# Designing a minibinder for a MarR family regulator

The target is a DNA-binding MarR family transcriptional regulator.

Target sequence: MATKTAVDADLAGALVQTMHVLQDLYAETSRPLGLTPQQAHLLCVLLGGPLGMTELSRILSIERSSLTSMVDRLERRDLVARIPDPKDRRACQIELTTAGLQQAHEAHDAFTQRIEALTADLSSTARRTLATTLTGIVARA

Starting binder sequence: MDLRETVLSPAEILEALEKQAELLYEESDEDFRIKAFKAVEGDETTYYIYVRLRKFNGGFREFVSVYKDKADAEKALELILNMARKGNSRRRY

Here is the predicted structure of the unmutated complex.
């Protein structure tokens, strides 16, 4: 079997190849749970606690109507619930049910296990440096 | 009626729970604070989990989760603790 040529040292090329690998992994880890990648992302975001619709729409970068439809479907599956917003009684926040919390953790763990396997040869220092650098790049986007 | 259905903030709910409810578990470090409570009113038992987590942009986010079923509360506590103990990698979701 032919040895794969090393990826061009160009940073942009490395990031594009990483994006493709990550997209494939994410789809692979979401499908067995019966979740679309966006649904899995929504559930994982809610691991940090309840969020309002405006906040969720910004975080997920989707239109409010698409988010509403997604929340309705997840609510019918008993993975999320609407709760009163303490700061605005006419608004709601979206929270994970216990089943949703379990699914969010399963999706998160499956994806991160695949990432850990891909990065197993990195030192702890290299991992932290890489994570910090990528976080900084995302913050500037 | 659970305490989240009031106008109380998560911190105010914690204060009330510390005065009125049985502490079941607590764990904290510089990045998180988690406390689980059992509240009994008449024949009803309600479980509360207070969570404070460091945000990726600095500061903390607080919330309270509520459960009527003990098994649900225990499972949720386990999942929340696992997330909190793993630290900074969870702030990105």
């Amino acid at each position: 079997m032919a040895t794969k040529t090393a990826v061009d040292a160009d940073l942009a090329g490395a990031l594009v190849q990483t994006m493709h690998v990550l997209q494939d992994l994410y789809a692979e880890t979401s499908r067995p749970l019966g979740l679309t990648p966006q649904q899995a992302h929504l559930l994982c975001v809610l691991l940090g606690g309840p969020l309002g619709m405006t906040e969720l729409s910004r975080i997920l970068s989707i239109e409010r109507s698409s988010l509403t439809s997604m929340v309705d479907r997840l609510e019918r599956r008993d993975l999320v619930a609407r709760i009163p917003d303490p700061k605005d009684r006419r608004a709601c926040q979206i929270e994970l049910t216990t089943a949703g919390l379990q699914q969010a953790h399963e999706a998160h763990d499956a994806f991160t296990q695949r990432i850990e396997a891909l990065t197993a040869d990195l030192s702890s220092t290299a991992r932290r440096t890489l994570a910090t650098t990528l976080t900084g790049i995302v913050a500037r986007a | 009626m659970d305490l989240r259905e009031t106008v109380l903030s998560p911190a105010e709910i914690l204060e009330a729970l510390e005065k009125q409810a049985e502490l079941l578990y607590e764990e904290s470090d510089e990045d998180f604070r988690i406390k689980a409570f059992k509240a009994v009113e008449g024949d009803e038992t309600t479980y509360y989990i207070y969570v404070r987590l460091r945000k990726f942009n600095g500061g903390f986010r607080e919330f309270v989760s509520v459960y009527k079923d003990k098994a649900d509360a225990e499972k949720a506590l386990e999942l929340i603790l696992n997330m909190a103990r793993k630290g900074n990698s969870r702030r990105r979701y």

All structures, and all verdicts on whether binding rises, falls or holds, are computed rather than measured.

## The binder's strands and second helix

What happens with phenylalanine in place of the binder's Arg61 and alanine in place of its Asp72? In the parent, meaning the best design so far, Arg61 on strand 4 touches target Gly48 and hydrogen-bonds to its backbone, while Asp72 on helix 2 rests against target Thr98.

Predicted binding is much weaker, and the mutant cannot be placed reliably on the target. Phenylalanine's side chain cannot donate that hydrogen bond, but either edit could be responsible.

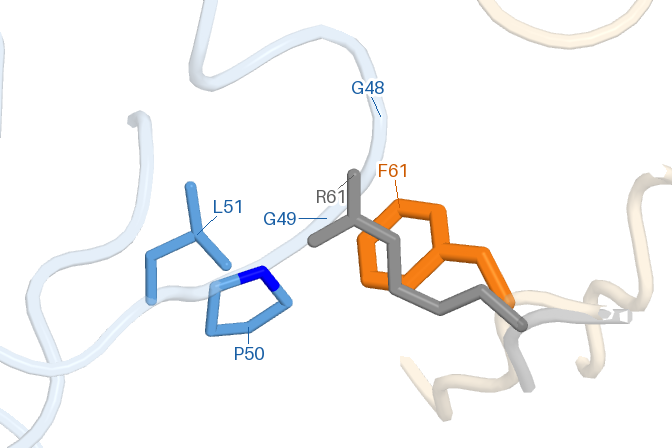
Phenylalanine (orange) in place of binder Arg61 (gray), overlaid on the parent's pose, with target Gly48 to Leu51 (blue). In every panel, a dashed line is a polar contact in that particular model; the description keeps to bonds found in a majority of the models.

How does the binder fare with glutamate in place of Leu53 and serine in place of Ala76? Leu53 on strand 3 has no lasting target contact, and Ala76 on helix 2 only grazes target Leu101.

The pair is predicted to be very harmful, leaving no dependable binding arrangement. Making these nonpolar positions polar may disturb the binder's own packing.

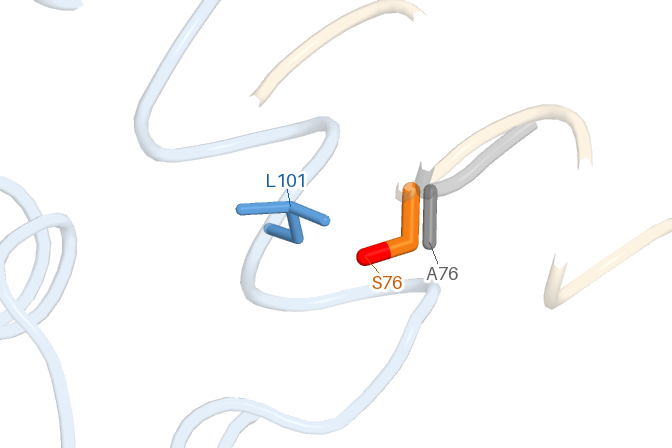
Serine in place of binder Ala76, overlaid on the parent's pose, with target Leu101.

## The tail, helix and sheet

What about tyrosine in place of Arg91? This arginine, in the binder's C-terminal tail, makes no consistent contact with the target.

The edit is predicted to strengthen binding, and this mutant becomes the parent. Tyrosine finds no steady partner either, so the contacts do not explain the gain.

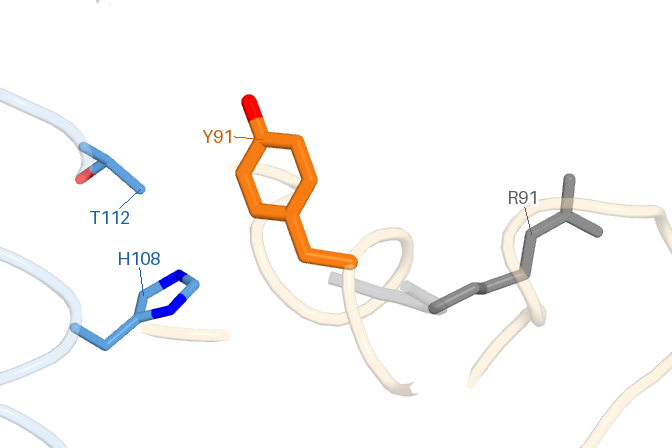
Tyrosine in place of binder Arg91, with target His108 and Thr112.

What does methionine do in place of Leu79? From helix 2, the leucine lies against target Leu101, Gln102 and His105, with a backbone hydrogen bond to the histidine.

The modelled interface deteriorates, so leucine stays. Methionine retains target Leu101 and Gln102 but loses His105, and binder Lys75 leaves target Thr98. A branched side chain probably fits this helical surface better than a flexible, linear one.

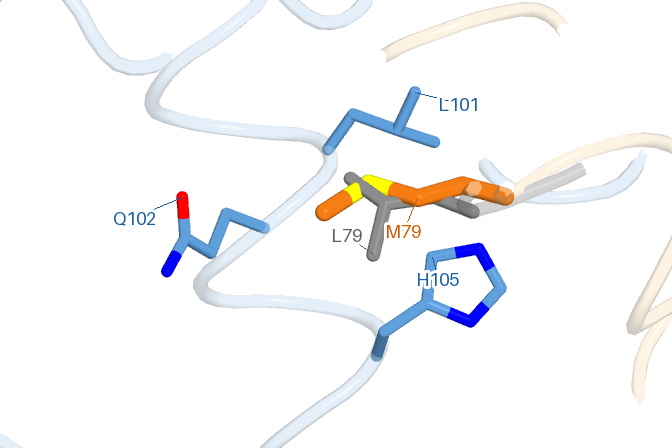
Methionine in place of binder Leu79, with target Leu101, Gln102 and His105.

What follows from arginine in place of Phe63 and asparagine in place of Tyr93? Phe63 on strand 4 covers target Gly48, Gly49 and Pro50, while Tyr93 at the tail's tip touches target Val45 and Ile59.

The predicted effect is strongly negative, and the binder's placement becomes uncertain. Both aromatic rings give way to polar groups, which probably suit these surfaces poorly, though their effects cannot be separated here.

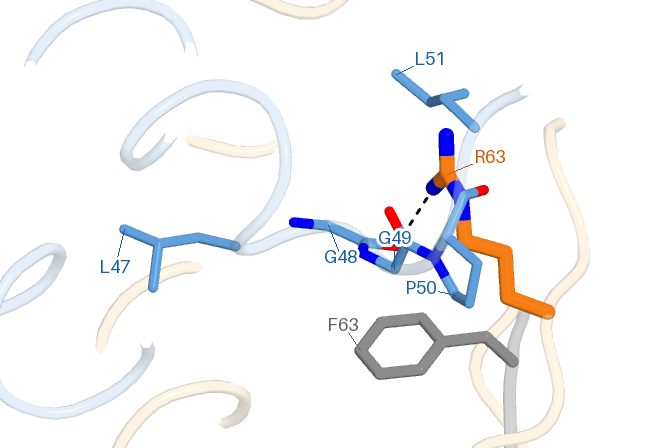
Arginine in place of binder Phe63, with target Leu47 to Leu51.

## The loops and strand 4

How does proline perform in place of Phe56? This binder loop residue leans on target Thr135.

Proline is predicted to weaken binding greatly, and no trustworthy complex emerges. It removes a broad packing surface and restricts the backbone, and either change might unsettle the loop.

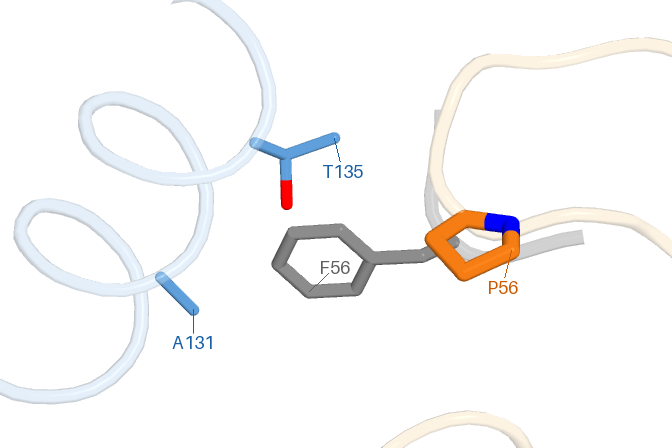
Proline in place of binder Phe56, with target Ala131 and Thr135.

What is the effect of methionine in place of Arg4? Near the binder's N-terminus, Arg4 touches target Ile83 and forms a salt bridge with target Glu95.

Predicted binding is weaker. Methionine holds neither contact, and the loss of positive charge near the glutamate is a plausible cause.

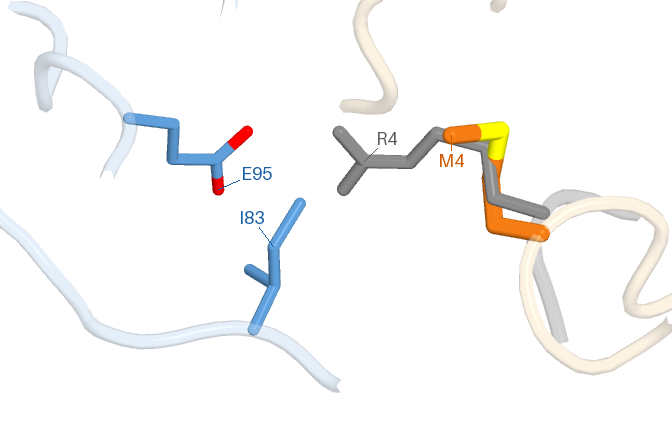
Methionine in place of binder Arg4, with target Ile83 and Glu95.

What happens with phenylalanine in place of Tyr67 and leucine in place of Tyr93? Tyr67 on strand 4 just brushes target Thr98, and Tyr93 meets target Val45 and Ile59.

The modelled interface deteriorates sharply, with no reliable docking. A missing hydroxyl at binder position 67 or a missing ring at 93 could matter, but neither edit is tested alone.

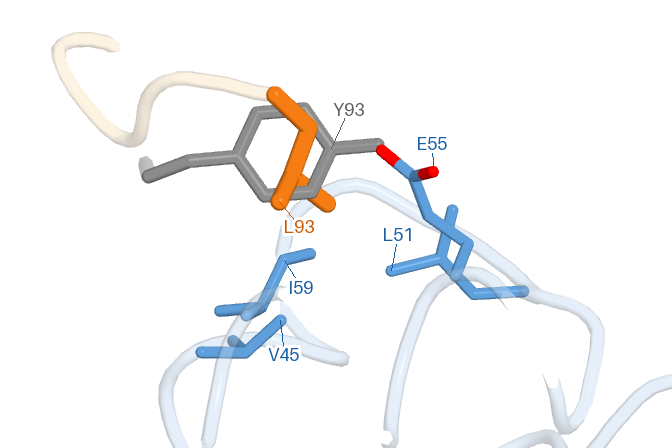
Leucine in place of binder Tyr93, overlaid on the parent's pose, with target Val45, Leu51, Glu55 and Ile59.

What does serine do in place of Phe63? The parent's ring lies over target Gly48, Gly49 and Pro50.

This single edit is predicted to be very harmful, and the mutant's position is unresolved. Glycines leave the target's backbone exposed, and a broad ring can probably cover it in a way that small, polar serine cannot.

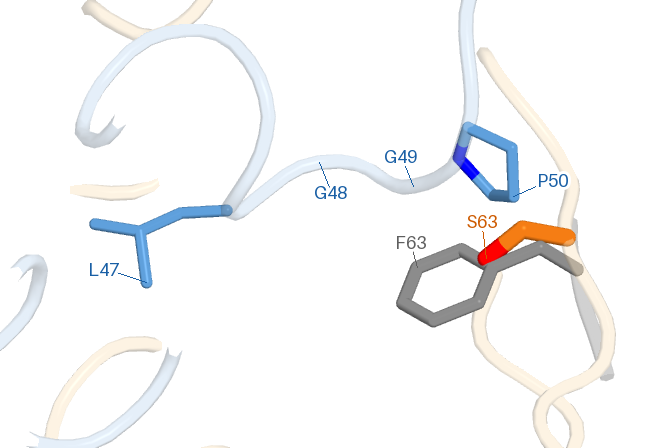
Serine in place of binder Phe63, with target Leu47 to Pro50.

How about tyrosine in place of Phe56 and valine in place of Asp72? The old residues touch target Thr135 and Thr98, respectively.

The predicted effect is negative, and the parent stands. Valine still meets target Thr98, but tyrosine only skims target Val138. The binder shifts: its Arg61 no longer rests on target Gly48, while its tail gains contacts with target His41, Cys44 and His108. Those gains apparently fail to offset the lost packing.

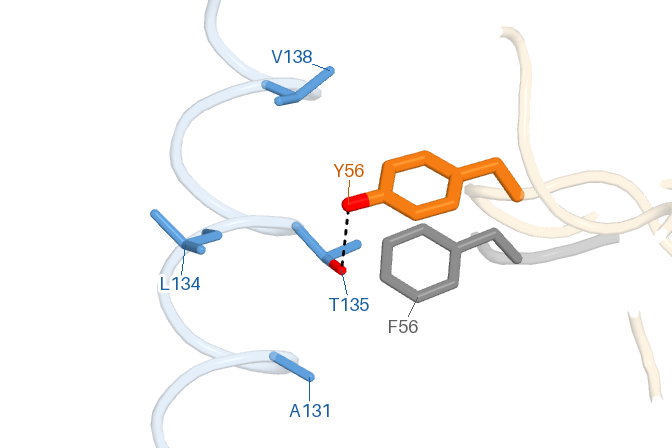
Tyrosine in place of binder Phe56, with target Ala131, Leu134, Thr135 and Val138.

## Helix 2 and the loops

What comes of arginine in place of Ile80? The isoleucine, on helix 2, sits against target Leu101.

Predicted binding is much stronger, and the edit is carried forward. Arginine keeps that contact and hydrogen-bonds to the backbone of target Leu47, while binder Asp72 gains a backbone hydrogen bond with target Thr98. Arginine's hydrocarbon stem probably does the packing while its tip reaches a carbonyl oxygen.

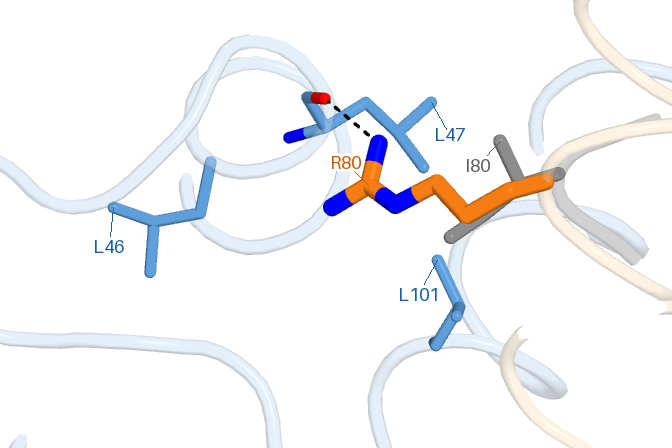
Arginine in place of binder Ile80, with target Leu46, Leu47 and Leu101.

What about tyrosine in place of Arg80, with arginine in place of Tyr93? Arg80 links target Leu47 and Leu101, whereas Tyr93 has no stable partner in this parent.

Together the edits are predicted to weaken binding, and neither is kept. Binder Tyr80 touches target Leu101 without the bond to Leu47, and binder Arg93 is unengaged. The pose shifts, adding contacts with target Gln102 and Ala131 but breaking the hydrogen bond with target Thr98. The lost hydrogen bonds may explain the decline.

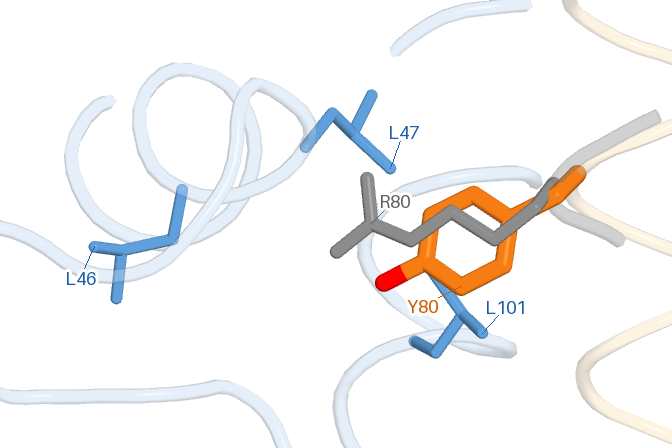
Tyrosine in place of binder Arg80, with target Leu46, Leu47 and Leu101.

How does the binder respond to leucine in place of Asn57 and glutamate in place of Asn82? Loop residue Asn57 has no regular target contact, and Asn82 on helix 2 scarcely reaches target His105.

The modelled interface improves, and both edits join the parent. Leucine settles against target Val138 and Ala139, a good hydrophobic match. Glutamate rests on target His105 but lies near the like-charged target Asp109. The added packing presumably outweighs any repulsion, though each edit's share is unknown.

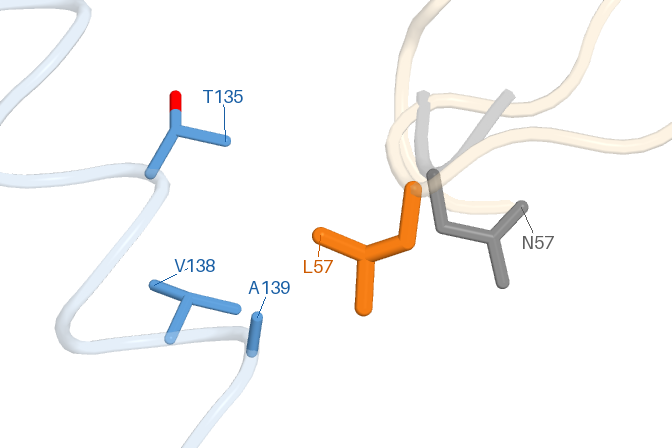
Leucine in place of binder Asn57, with target Thr135, Val138 and Ala139.

## The binder's two termini

What happens with serine in place of Gln20 and arginine in place of Tyr93? Gln20 on helix 1 has no persistent target contact. Tyr93 now touches target Cys44 and Val45 and hydrogen-bonds to target His108.

The pair is predicted to be harmless, but the parent is retained. Serine stays unengaged, arginine merely grazes target Val45, and binder Tyr91 loses contact with target His108. Binder Tyr93 changes partners between parents, so its contacts may contribute little.

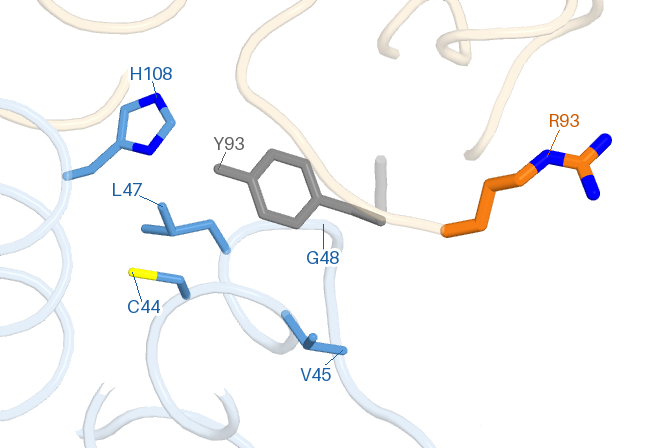
Arginine in place of binder Tyr93, with target Cys44, Val45 and His108.

What results from leucine in place of Asn88 and valine in place of Arg92? In the tail, Asn88 touches target His108 and hydrogen-bonds to target Asp109, while Arg92 has no fixed partner.

These edits are predicted to be helpful, and both are kept. Leucine meets target Leu47, and valine meets target Gly48. Binder Arg61 trades packing against target Gly48 for Leu51 and bonds to the backbone of target Gly49. Binder Glu82 gains a hydrogen bond to target His105, while binder Asp72 loses its bond with target Thr98. Nonpolar side chains seem to suit this patch, though neither edit can be credited alone.

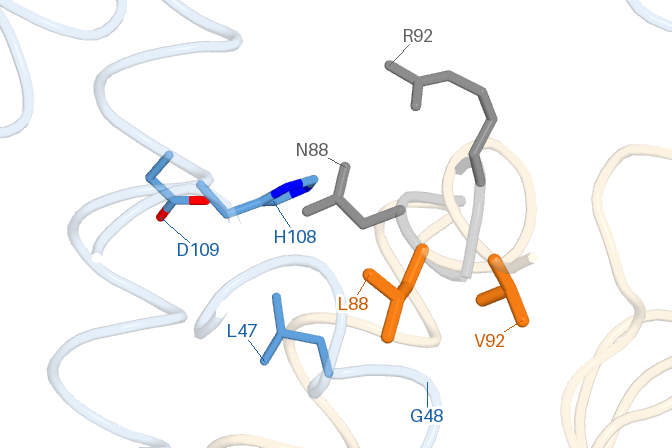
Leucine in place of binder Asn88 and valine in place of binder Arg92, with target Leu47, Gly48, His108 and Asp109.

What does lysine do in place of Arg4? The arginine forms a salt bridge with target Glu95.

Predicted binding is about the same, and arginine stays. Lysine makes no lasting contact, so the bridge itself appears dispensable here. Since neutral methionine fares worse in an earlier parent, positive charge may be what counts.

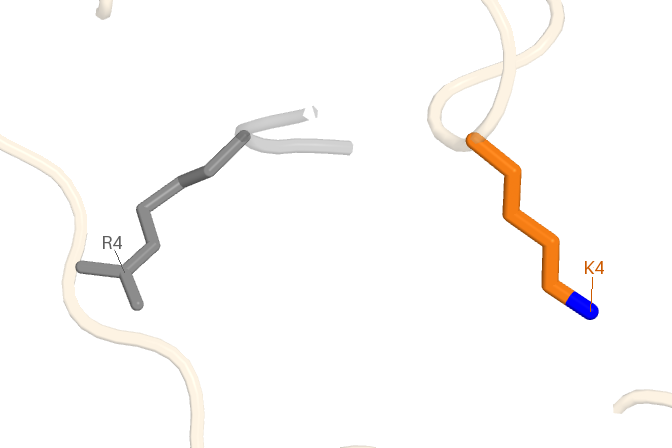
Lysine in place of binder Arg4, with the parent overlaid on the mutant's pose.

## The whole interface

The best design has much stronger predicted binding than the start. It carries leucine in place of Asn57, arginine in place of Ile80, glutamate in place of Asn82, leucine in place of Asn88, tyrosine in place of Arg91 and valine in place of Arg92.

Final binder sequence: MDLRETVLSPAEILEALEKQAELLYEESDEDFRIKAFKAVEGDETTYYIYVRLRKFLGGFREFVSVYKDKADAEKALELRLEMARKGLSRYVY

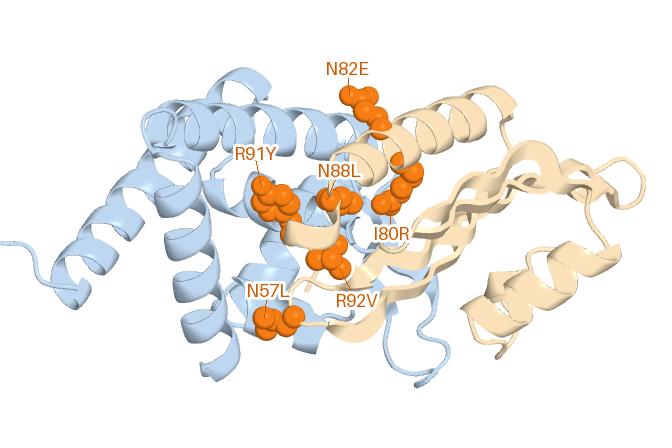
The final complex, with the target pale blue, the binder pale orange and side chains that differ from the start as orange spheres.

The predictions favor a binder that covers the target's Leu47 to Leu51 stretch, with phenylalanine at binder position 63 and arginines at 61 and 80 to hydrogen-bond to the target backbone. Single edits support positions 63 and 80, along with leucine at 79 against the target helix, a positive charge at 4, and tyrosine at 91, which finally rests on target His108 and Thr112.

They also favor binder Phe56 against target Thr135 and Val138. Paired edits support Leu57 with Glu82, and Leu88 with Val92, in the binder. The changes to avoid are serine at binder position 63, proline at 56 and methionine at 4 or 79. Less certainly, the predictions also disfavor polar residues at 53 and 76 and tyrosine at 56 or 80.